The target was a DUF1840 domain-containing protein from Pseudomonadota, possibly a single domain of it: MMIVFRSEVGPDIMMFDEVAQHMMELMAKEKAGRGVVTVEQLPEAIARLKAAVAADRALHSESQSGDDGENQAPRVGTAQRALPLIELLEISLARQKPVLWGV

The starting binder was a 121-residue nanobody: QVQLQESGGGLVQAGGSLRLSCAASGRTISTYSMGWFRQAPGKEREFVAAINGDDGSTNYADSVKGRFTISRDNAKNTVYLQMNSLKPEDTAVYYCAANPTGVFNRNSGYWGQGTQVTVSS

Predicted starting complex, target first:
């Protein structure tokens, strides 16, 4: 199943169910097919995801990458998966709109 | 940079079958998550099927589950969508998408040009 994170003020972000559940867990949300990050909850959700990104980057010290169209697959971890969601949450906070999924 | 080219679309009678292909060039996609999406006239682009680049697991929209199968041939750098028991409501332009993260955004990532599938009664 694919989960779609939606906000009135940003593009939809679509993830595999397991990836989405990991993001929900990082945001301290129930791992469920439906949910919301309310406007009041957005600052903490953003802070939690950013902390997870920082931890992932520290754990996986990546070489100076020149991967700008070569045949090498980019490294994919929590940092790269969370960044689009962090962006959606940040614009939603700035515009005072919640982020929802499963609706 | 990745370039995606869909093929295999066409006109088919209801109940029929088609196999779509998505050939990738520019980069090996064996570890990418790959998806098929479709857009009917006047509707938003919708998810059809995906294969996870991490573990090869597959996911399908409820409307196509049991009828459509996504598969990958890494030797050919190609992803397929086998479409069986086609219905008129499956009529759409079908797009292939690639993303190394398994996170799809309709405004980013690599997308093909689309192939038309038309299912007649």
């Amino acid at each position: 199943m694919m989960i779609v994170f939606r906000s009135e003020v940003g593009p939809d972000i679509m993830m595999f169910d397991e990836v989405a559940q990991h993001m929900m867990e990082l945001m301290a949300k129930e791992k469920a097919g439906r949910g919301v990050v309310t406007v009041e909850q957005l600052p903490e959700a953003i802070a939690r995801l950013k902390a997870a990104v920082a931890a992932d980057r520290a754990l996986h010290s990546e070489s100076q990458s020149g991967d700008d169209g070569e045949n090498q697959a980019p490294r994919v971890g929590t940092a790269q998966r969370a960044l689009p969601l962090i962006e959606l949450l940040e614009i939603s906070l700035a515009r005072q709109k919640p982020v929802l999924w499963g609706v | 940079q990745v370039q995606l080219q869909e093929s295999g679309g066409g006109l088919v009678q209801a109940g029929g079958s088609l196999r779509l292909s998505c050939a990738a060039s520019g980069r090996t996609i064996s570890t990418y998550s790959m998806g098929w999406f479709r857009q009917a006239p006047g509707k938003e682009r919708e998810f059809v099927a995906a294969i996870n680049g991490d573990d090869g697991s597959t996911n399908y929209a409820d409307s196509v589950k049991g009828r459509f199968t996504i598969s990958r041939d890494n030797a050919k750098n190609t992803v397929y969508l086998q479409m069986n028991s086609l219905k008129p409501e499956d009529t759409a332009v079908y797009y292939c998408a690639a993303n190394p993260t398994g996170v799809f955004n309709r405004n980013s990532g690599y997308w093909g040009q689309g192939t038309q599938v038309t299912v007649s009664s």

The site combined a strand of the target, Ile13 to Phe16, with nearby Met1 and Met2, loop residues including Pro74 and Val76, and helical Gln80, Arg81 and Pro84. The nanobody met it with its three binding loops, CDR1 to CDR3, and part of its framework. Residues are numbered sequentially along each chain, not by an antibody scheme. All structures and binding effects described here were computed, not measured. Each trial made replacements in the current lead, initially the starting nanobody, and was judged against it.

The first trial made Arg27→Ile in CDR1, where the arginine had rested against the target's Glu70. The predicted verdict was inconsequential, and the lead was unchanged. Isoleucine found no steady partner, which suggested that this loop contact contributed little.

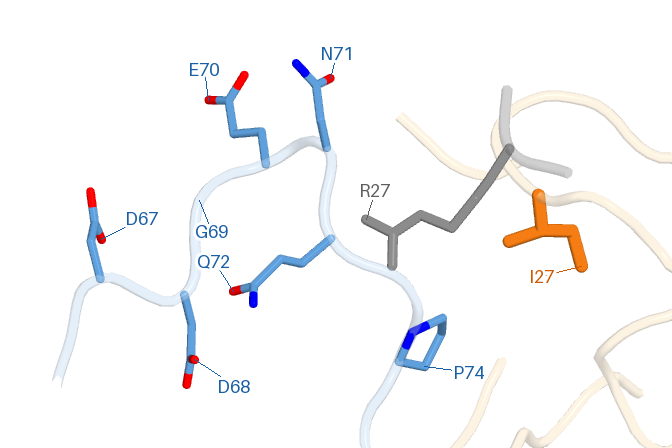
Arg27→Ile near target Glu70, with the old side chain gray, the new one orange and target residues blue, as in all the close-ups. These views use one predicted model apiece and draw its polar contacts as dashes; the text follows the consensus of the predictions, so the two can differ.

The second trial combined Arg27→His + Phe104→Ile + Asn105→Val. In CDR3, Phe104 had lain against the target's Met2 and Phe16 and shared a backbone hydrogen bond with its Met14, while Asn105 touched its Ile13. Predicted binding deteriorated sharply, and the variant was dropped. No reliable complex emerged. Since position 27 had tolerated a change, suspicion fell on the CDR3 pair.

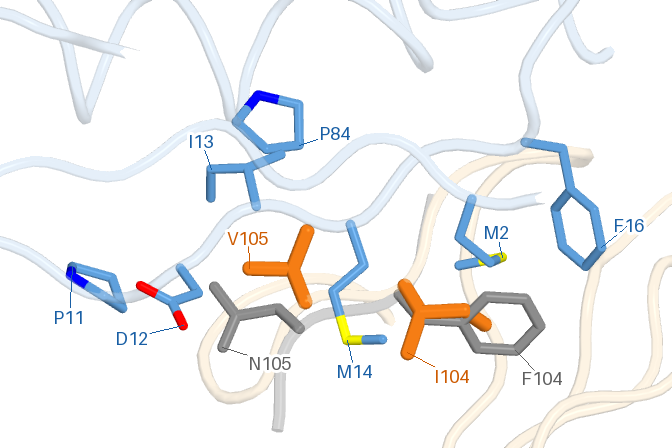
Phe104→Ile + Asn105→Val beside target Met2, Ile13, Met14 and Phe16.

Next came Asn99→Asp + Pro100→Leu + Asn107→Leu, all in CDR3. Asn99 had no steady partner, Pro100 touched the target's Pro74, and Asn107 grazed its Pro11. Following these replacements, the nanobody was predicted to bind more weakly, so the lead stood. Leu100 still met Pro74, Leu107 settled against Pro11, and Asp99 remained unpartnered. These contacts did not explain the decline, though losing proline's rigidity may have mattered.

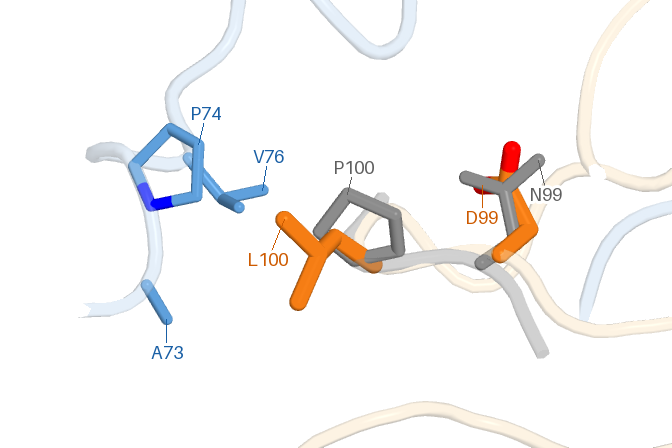
Asn99→Asp + Pro100→Leu near target Ala73, Pro74 and Val76.

The fourth trial made Asn52→Trp + Phe104→Tyr + Asn107→Leu. Asn52, in CDR2, had flanked the target's Phe16, as had Phe104. The computed verdict was strongly detrimental, and none was kept. The variant could not be placed with confidence. A bulky indole or an added hydroxyl might have crowded the space around Phe16, but the effects could not be separated.

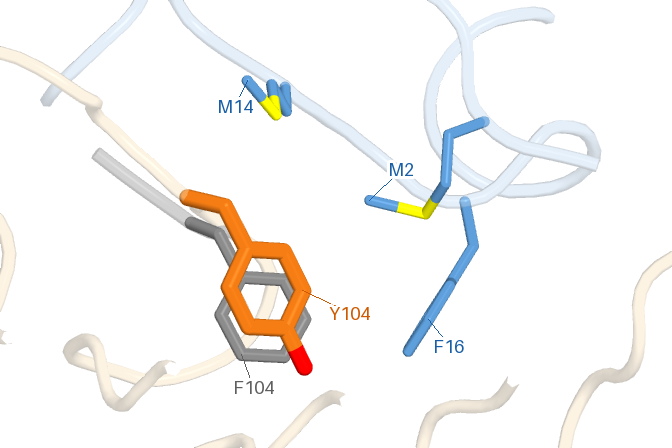
Phe104→Tyr beside target Met2, Met14 and Phe16.

In the fifth trial, Thr31→Leu + Asn59→Asp + Phe104→His spanned all three loops. Thr31 had brushed the target's Ala73, while Asn59 hydrogen-bonded to the backbone of its Met1 and touched Met1, Met2 and Phe16. For this variant, modelled binding fell steeply, leaving the lead in place. No dependable pose was found. A carboxylate and a polar imidazole were both plausible misfits on so hydrophobic a patch.

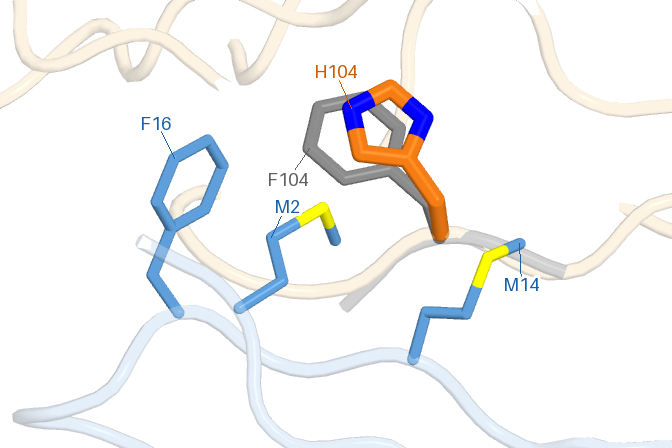
Phe104→His beside target Met2, Met14 and Phe16.

The sixth trial changed only the small CDR2 amide beside the target's Phe16, with Asn52→Phe. Afterwards the nanobody was expected to bind far more weakly, and the replacement was discarded. Its position on the target became uncertain. Aromatic rings often pair well, but this spot apparently lacked room for one or needed a polar group.

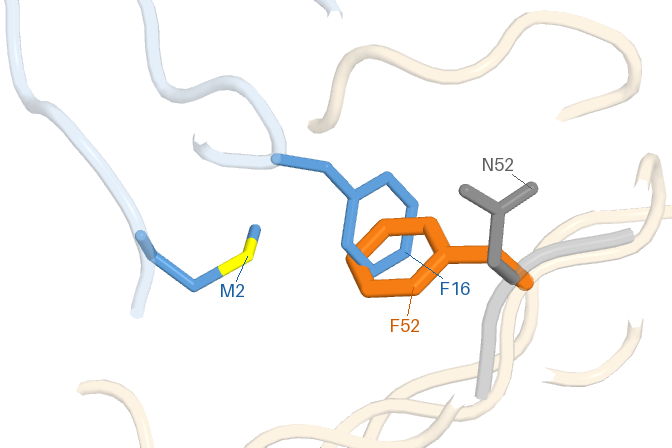
Asn52→Phe, laid onto the earlier design's pose, near target Met2 and Phe16.

The seventh trial joined Arg27→Lys + Tyr32→Asp + Val103→Ala. Tyr32, in CDR1, had leaned on the target's Pro74, and Val103, in CDR3, had nestled among its Met15, Arg81 and Pro84. The predicted effect was severely detrimental, and the lead stayed. No convincing complex formed in the model. Removing the ring or trimming the valine could each have cost important packing.

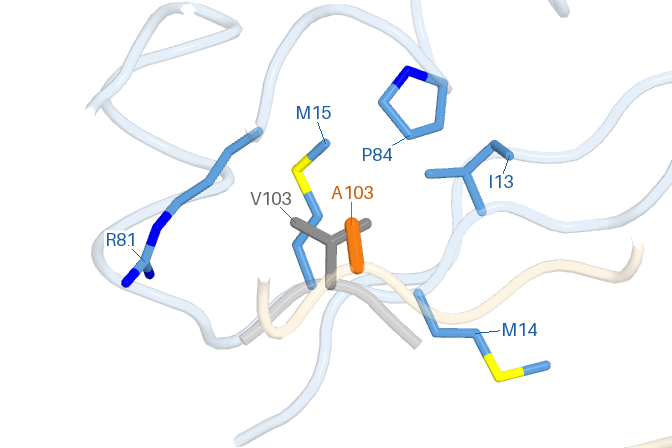
Val103→Ala among target Met15, Arg81 and Pro84.

The eighth trial made Ser33→Asn at a CDR1 position touching the target's Phe16. Predicted binding persisted essentially unchanged, and serine was retained. Asparagine kept the contact. Elsewhere, the binder's Gly102 gained a backbone hydrogen bond to Phe16 and its Pro100 reached the target's Val76, but its Phe104 left Phe16 and its Asp54 lost a salt bridge to the target's Arg81. Gains and losses seemed to cancel.

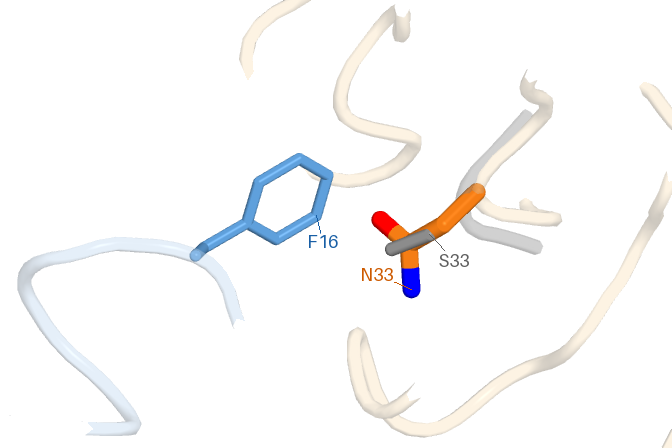
Ser33→Asn beside target Phe16.

The ninth trial made Arg106→Met in CDR3, where arginine had only skimmed the target's Asp12. Following this replacement, the nanobody was predicted to bind more strongly, and the variant became the current lead. Met106 formed a backbone hydrogen bond with Asp12 and lay against both Asp12 and the target's Met14. Arginine had made no salt bridge despite the nearby acid; a flexible nonpolar chain probably let the loop settle closer along the strand.

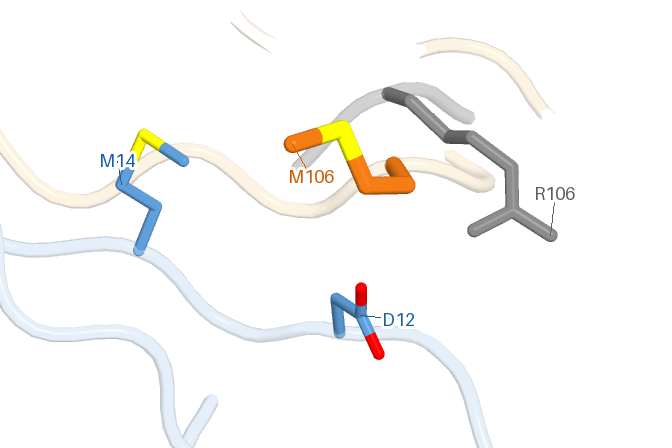
Arg106→Met beside target Asp12 and Met14.

The tenth trial combined Asn99→Thr + Thr101→Ile + Gly102→Arg in CDR3. Asn99 was unpartnered, and Gly102 made only glancing contact with the target's strand. Thr101 touched the target's Val76, Gln80 and Arg81, with a backbone hydrogen bond to the last. The computed verdict was beneficial, and all three were carried forward.

Thr99 remained unpartnered, and Ile101 preserved the threonine's contacts. Arg102 made a backbone hydrogen bond with the target's Phe16, lay against Phe16 and Val19, and formed a salt bridge with Glu18, though it also approached the like-charged Arg81. The binder's Ala50 gained contact with the target's Met2, while its Asp54 lost the bridge to Arg81 and its Asn105 a contact with Pro11. Arginine's new interactions offered a plausible explanation, but no replacement could be credited alone.

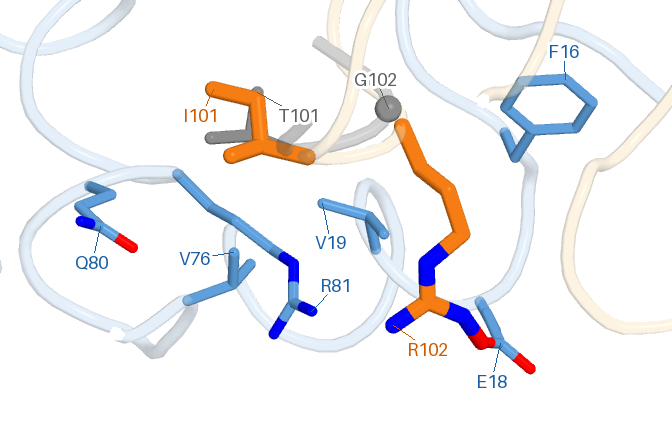
Thr101→Ile + Gly102→Arg among target Phe16, Glu18, Val19, Val76, Gln80 and Arg81.

The eleventh trial made Met106→Tyr, replacing a residue that lay against the target's Asp12 and bonded to its backbone. Modelled binding deteriorated, so methionine stayed. Tyrosine touched the target's Asp12 and Met14, but the hydrogen bond disappeared, as did the contact between the binder's Ala50 and the target's Met2. The rigid ring may have held the backbones apart.

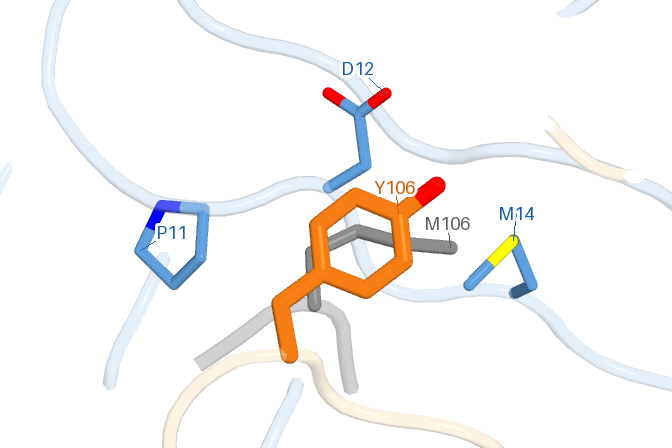
Met106→Tyr near target Pro11, Asp12 and Met14.

In the twelfth trial, Ile101→Val shortened the side chain facing the target's Val76, Gln80 and Arg81. The nanobody was then predicted to bind much more weakly, and isoleucine was kept. Valine touched the same residues but lost the backbone hydrogen bond to Arg81. The binder's Ala50 also parted from the target's Met2, and its Phe104 from Phe16, suggesting a shifted fit. Size alone was an incomplete explanation, because the similarly small threonine had supported that bond.

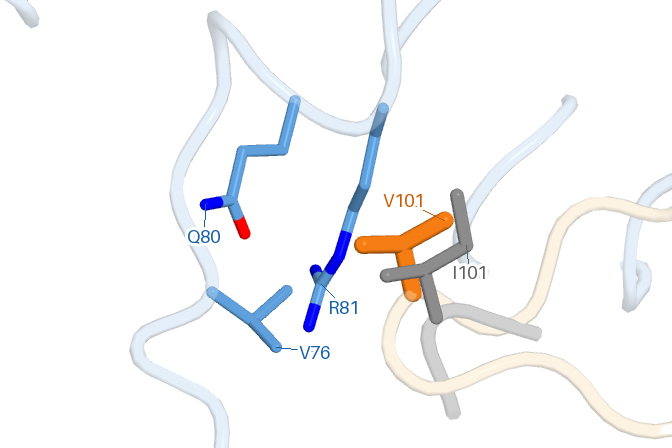
Ile101→Val beside target Val76, Gln80 and Arg81.

The thirteenth trial made Met106→Asn, again at the position paired with the target's Asp12. The predicted verdict was heavily detrimental, and the lead was unchanged. Asparagine kept the backbone bond but not the packing. The binder's Phe47 also lost the target's Met14, and its Val103 lost Pro84. Taken with arginine and tyrosine, this suggested that the position needed both backbone pairing and side-chain packing, which only methionine had supplied together.

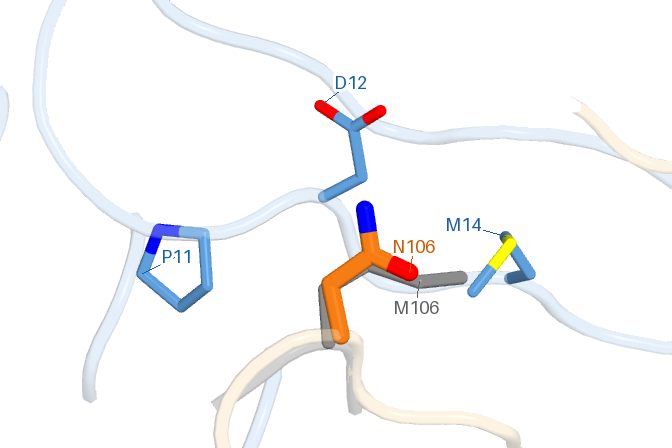
Met106→Asn near target Pro11, Asp12 and Met14.

The fourteenth trial combined Asn59→Val + Arg102→Leu + Phe104→Gly. The old residues had engaged, respectively, the target's Met1 and Met2; its Phe16, Glu18 and Val19; and its Met2, Met14 and Phe16. Computed binding declined drastically, and the variant was set aside. No trustworthy pose remained. It had given up a hydrogen-bonding amide, a salt-bridging charge and an aromatic ring at once, so the cause could not be assigned.

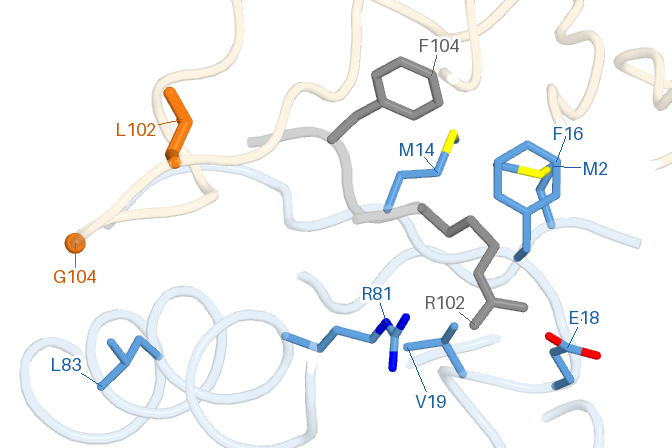
Arg102→Leu + Phe104→Gly, laid onto the earlier design's pose, near target Met2, Met14, Phe16 and Glu18.

The fifteenth trial made Val103→Pro, at the position seated among the target's Met15, Arg81 and Pro84. Following it, binding was predicted to be far weaker, and valine remained. The model yielded no secure arrangement. Proline restricts the backbone and, like the earlier alanine, lacks valine's branched shape, so it may have distorted the loop or filled the site poorly.

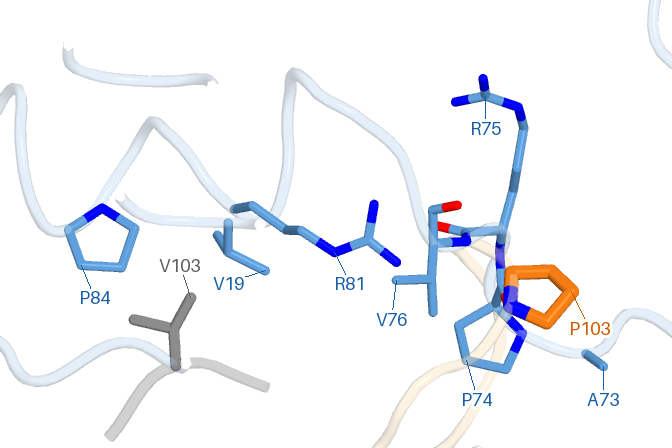
Val103→Pro, laid onto the earlier design's pose, near target Arg81 and Pro84.

The sixteenth trial made Asp54→Asn in CDR2. No longer bridged to the target's Arg81, the aspartate now sat near its like-charged Glu18. The computed verdict was beneficial, and this variant became the current lead. Asparagine made no steady contact, so the gain probably came from relieving repulsion with little change in shape.

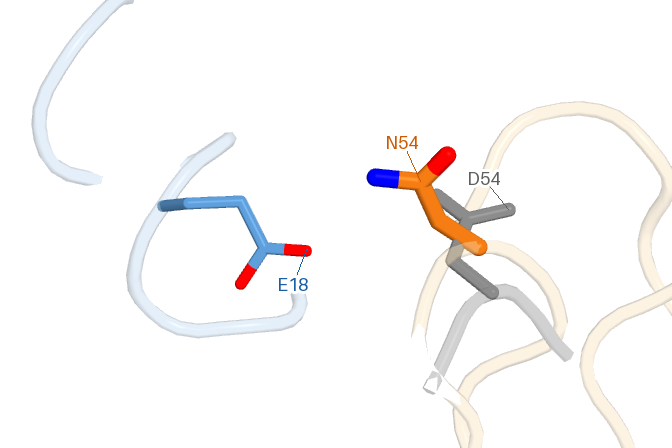
Asp54→Asn near target Glu18.

The seventeenth trial made Asn52→Ile, where the amide now touched the target's Phe16 and hydrogen-bonded to its Glu18. Predicted binding deteriorated greatly, and asparagine was retained. Isoleucine kept the Phe16 contact but could not make the hydrogen bond. Along with the phenylalanine and tryptophan variants, this pointed to a position suited to a compact polar residue.

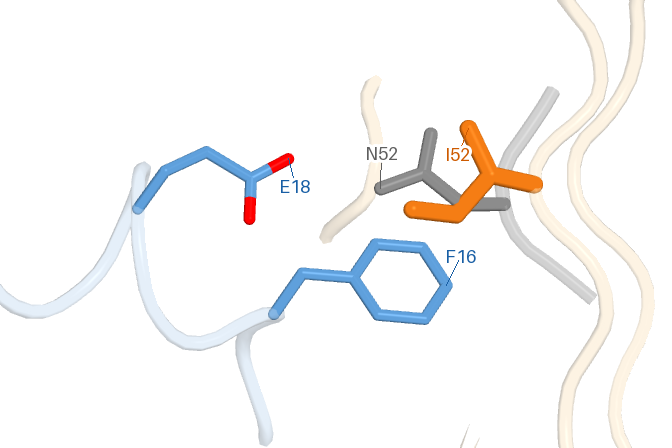
Asn52→Ile beside target Phe16 and Glu18.

The best design overall came from the sixteenth trial and carried Asp54→Asn + Asn99→Thr + Thr101→Ile + Gly102→Arg + Arg106→Met. It had a confidently modelled interface and was predicted to bind far better than the starting nanobody: QVQLQESGGGLVQAGGSLRLSCAASGRTISTYSMGWFRQAPGKEREFVAAINGNDGSTNYADSVKGRFTISRDNAKNTVYLQMNSLKPEDTAVYYCAATPIRVFNMNSGYWGQGTQVTVSS

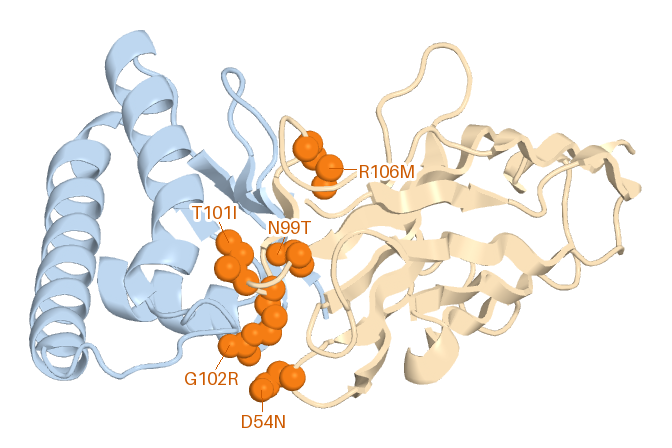
The whole final complex, with the target pale blue, the binder pale orange and side chains that differ from the start as orange spheres.

The predictions favored a binder whose CDR3 ran along the target's strand, with binder positions 102, 104 and 106 bonding to the backbone of Phe16, Met14 and Asp12. They favored isoleucine over valine at 101 against the target's Val76, Gln80 and Arg81, branched valine at 103 near its Met15 and Pro84, and flexible, nonpolar methionine at 106. Arg102 reached the target's Glu18 and Phe104 covered its Met2 and Phe16, although neither position was tested alone. Around this core, the binder's Phe37, Phe47 and Ala50 supplied hydrophobic contacts, and its Asn52 and Asn59 supplied hydrogen bonds.

The predictions disfavored larger hydrophobic residues at binder position 52, proline at 103, and tyrosine or asparagine at 106. Every variant that replaced Phe104 also fared badly. Near the target's Glu18, they favored a positive charge or a neutral amide, and argued against leaving an unpaired acid.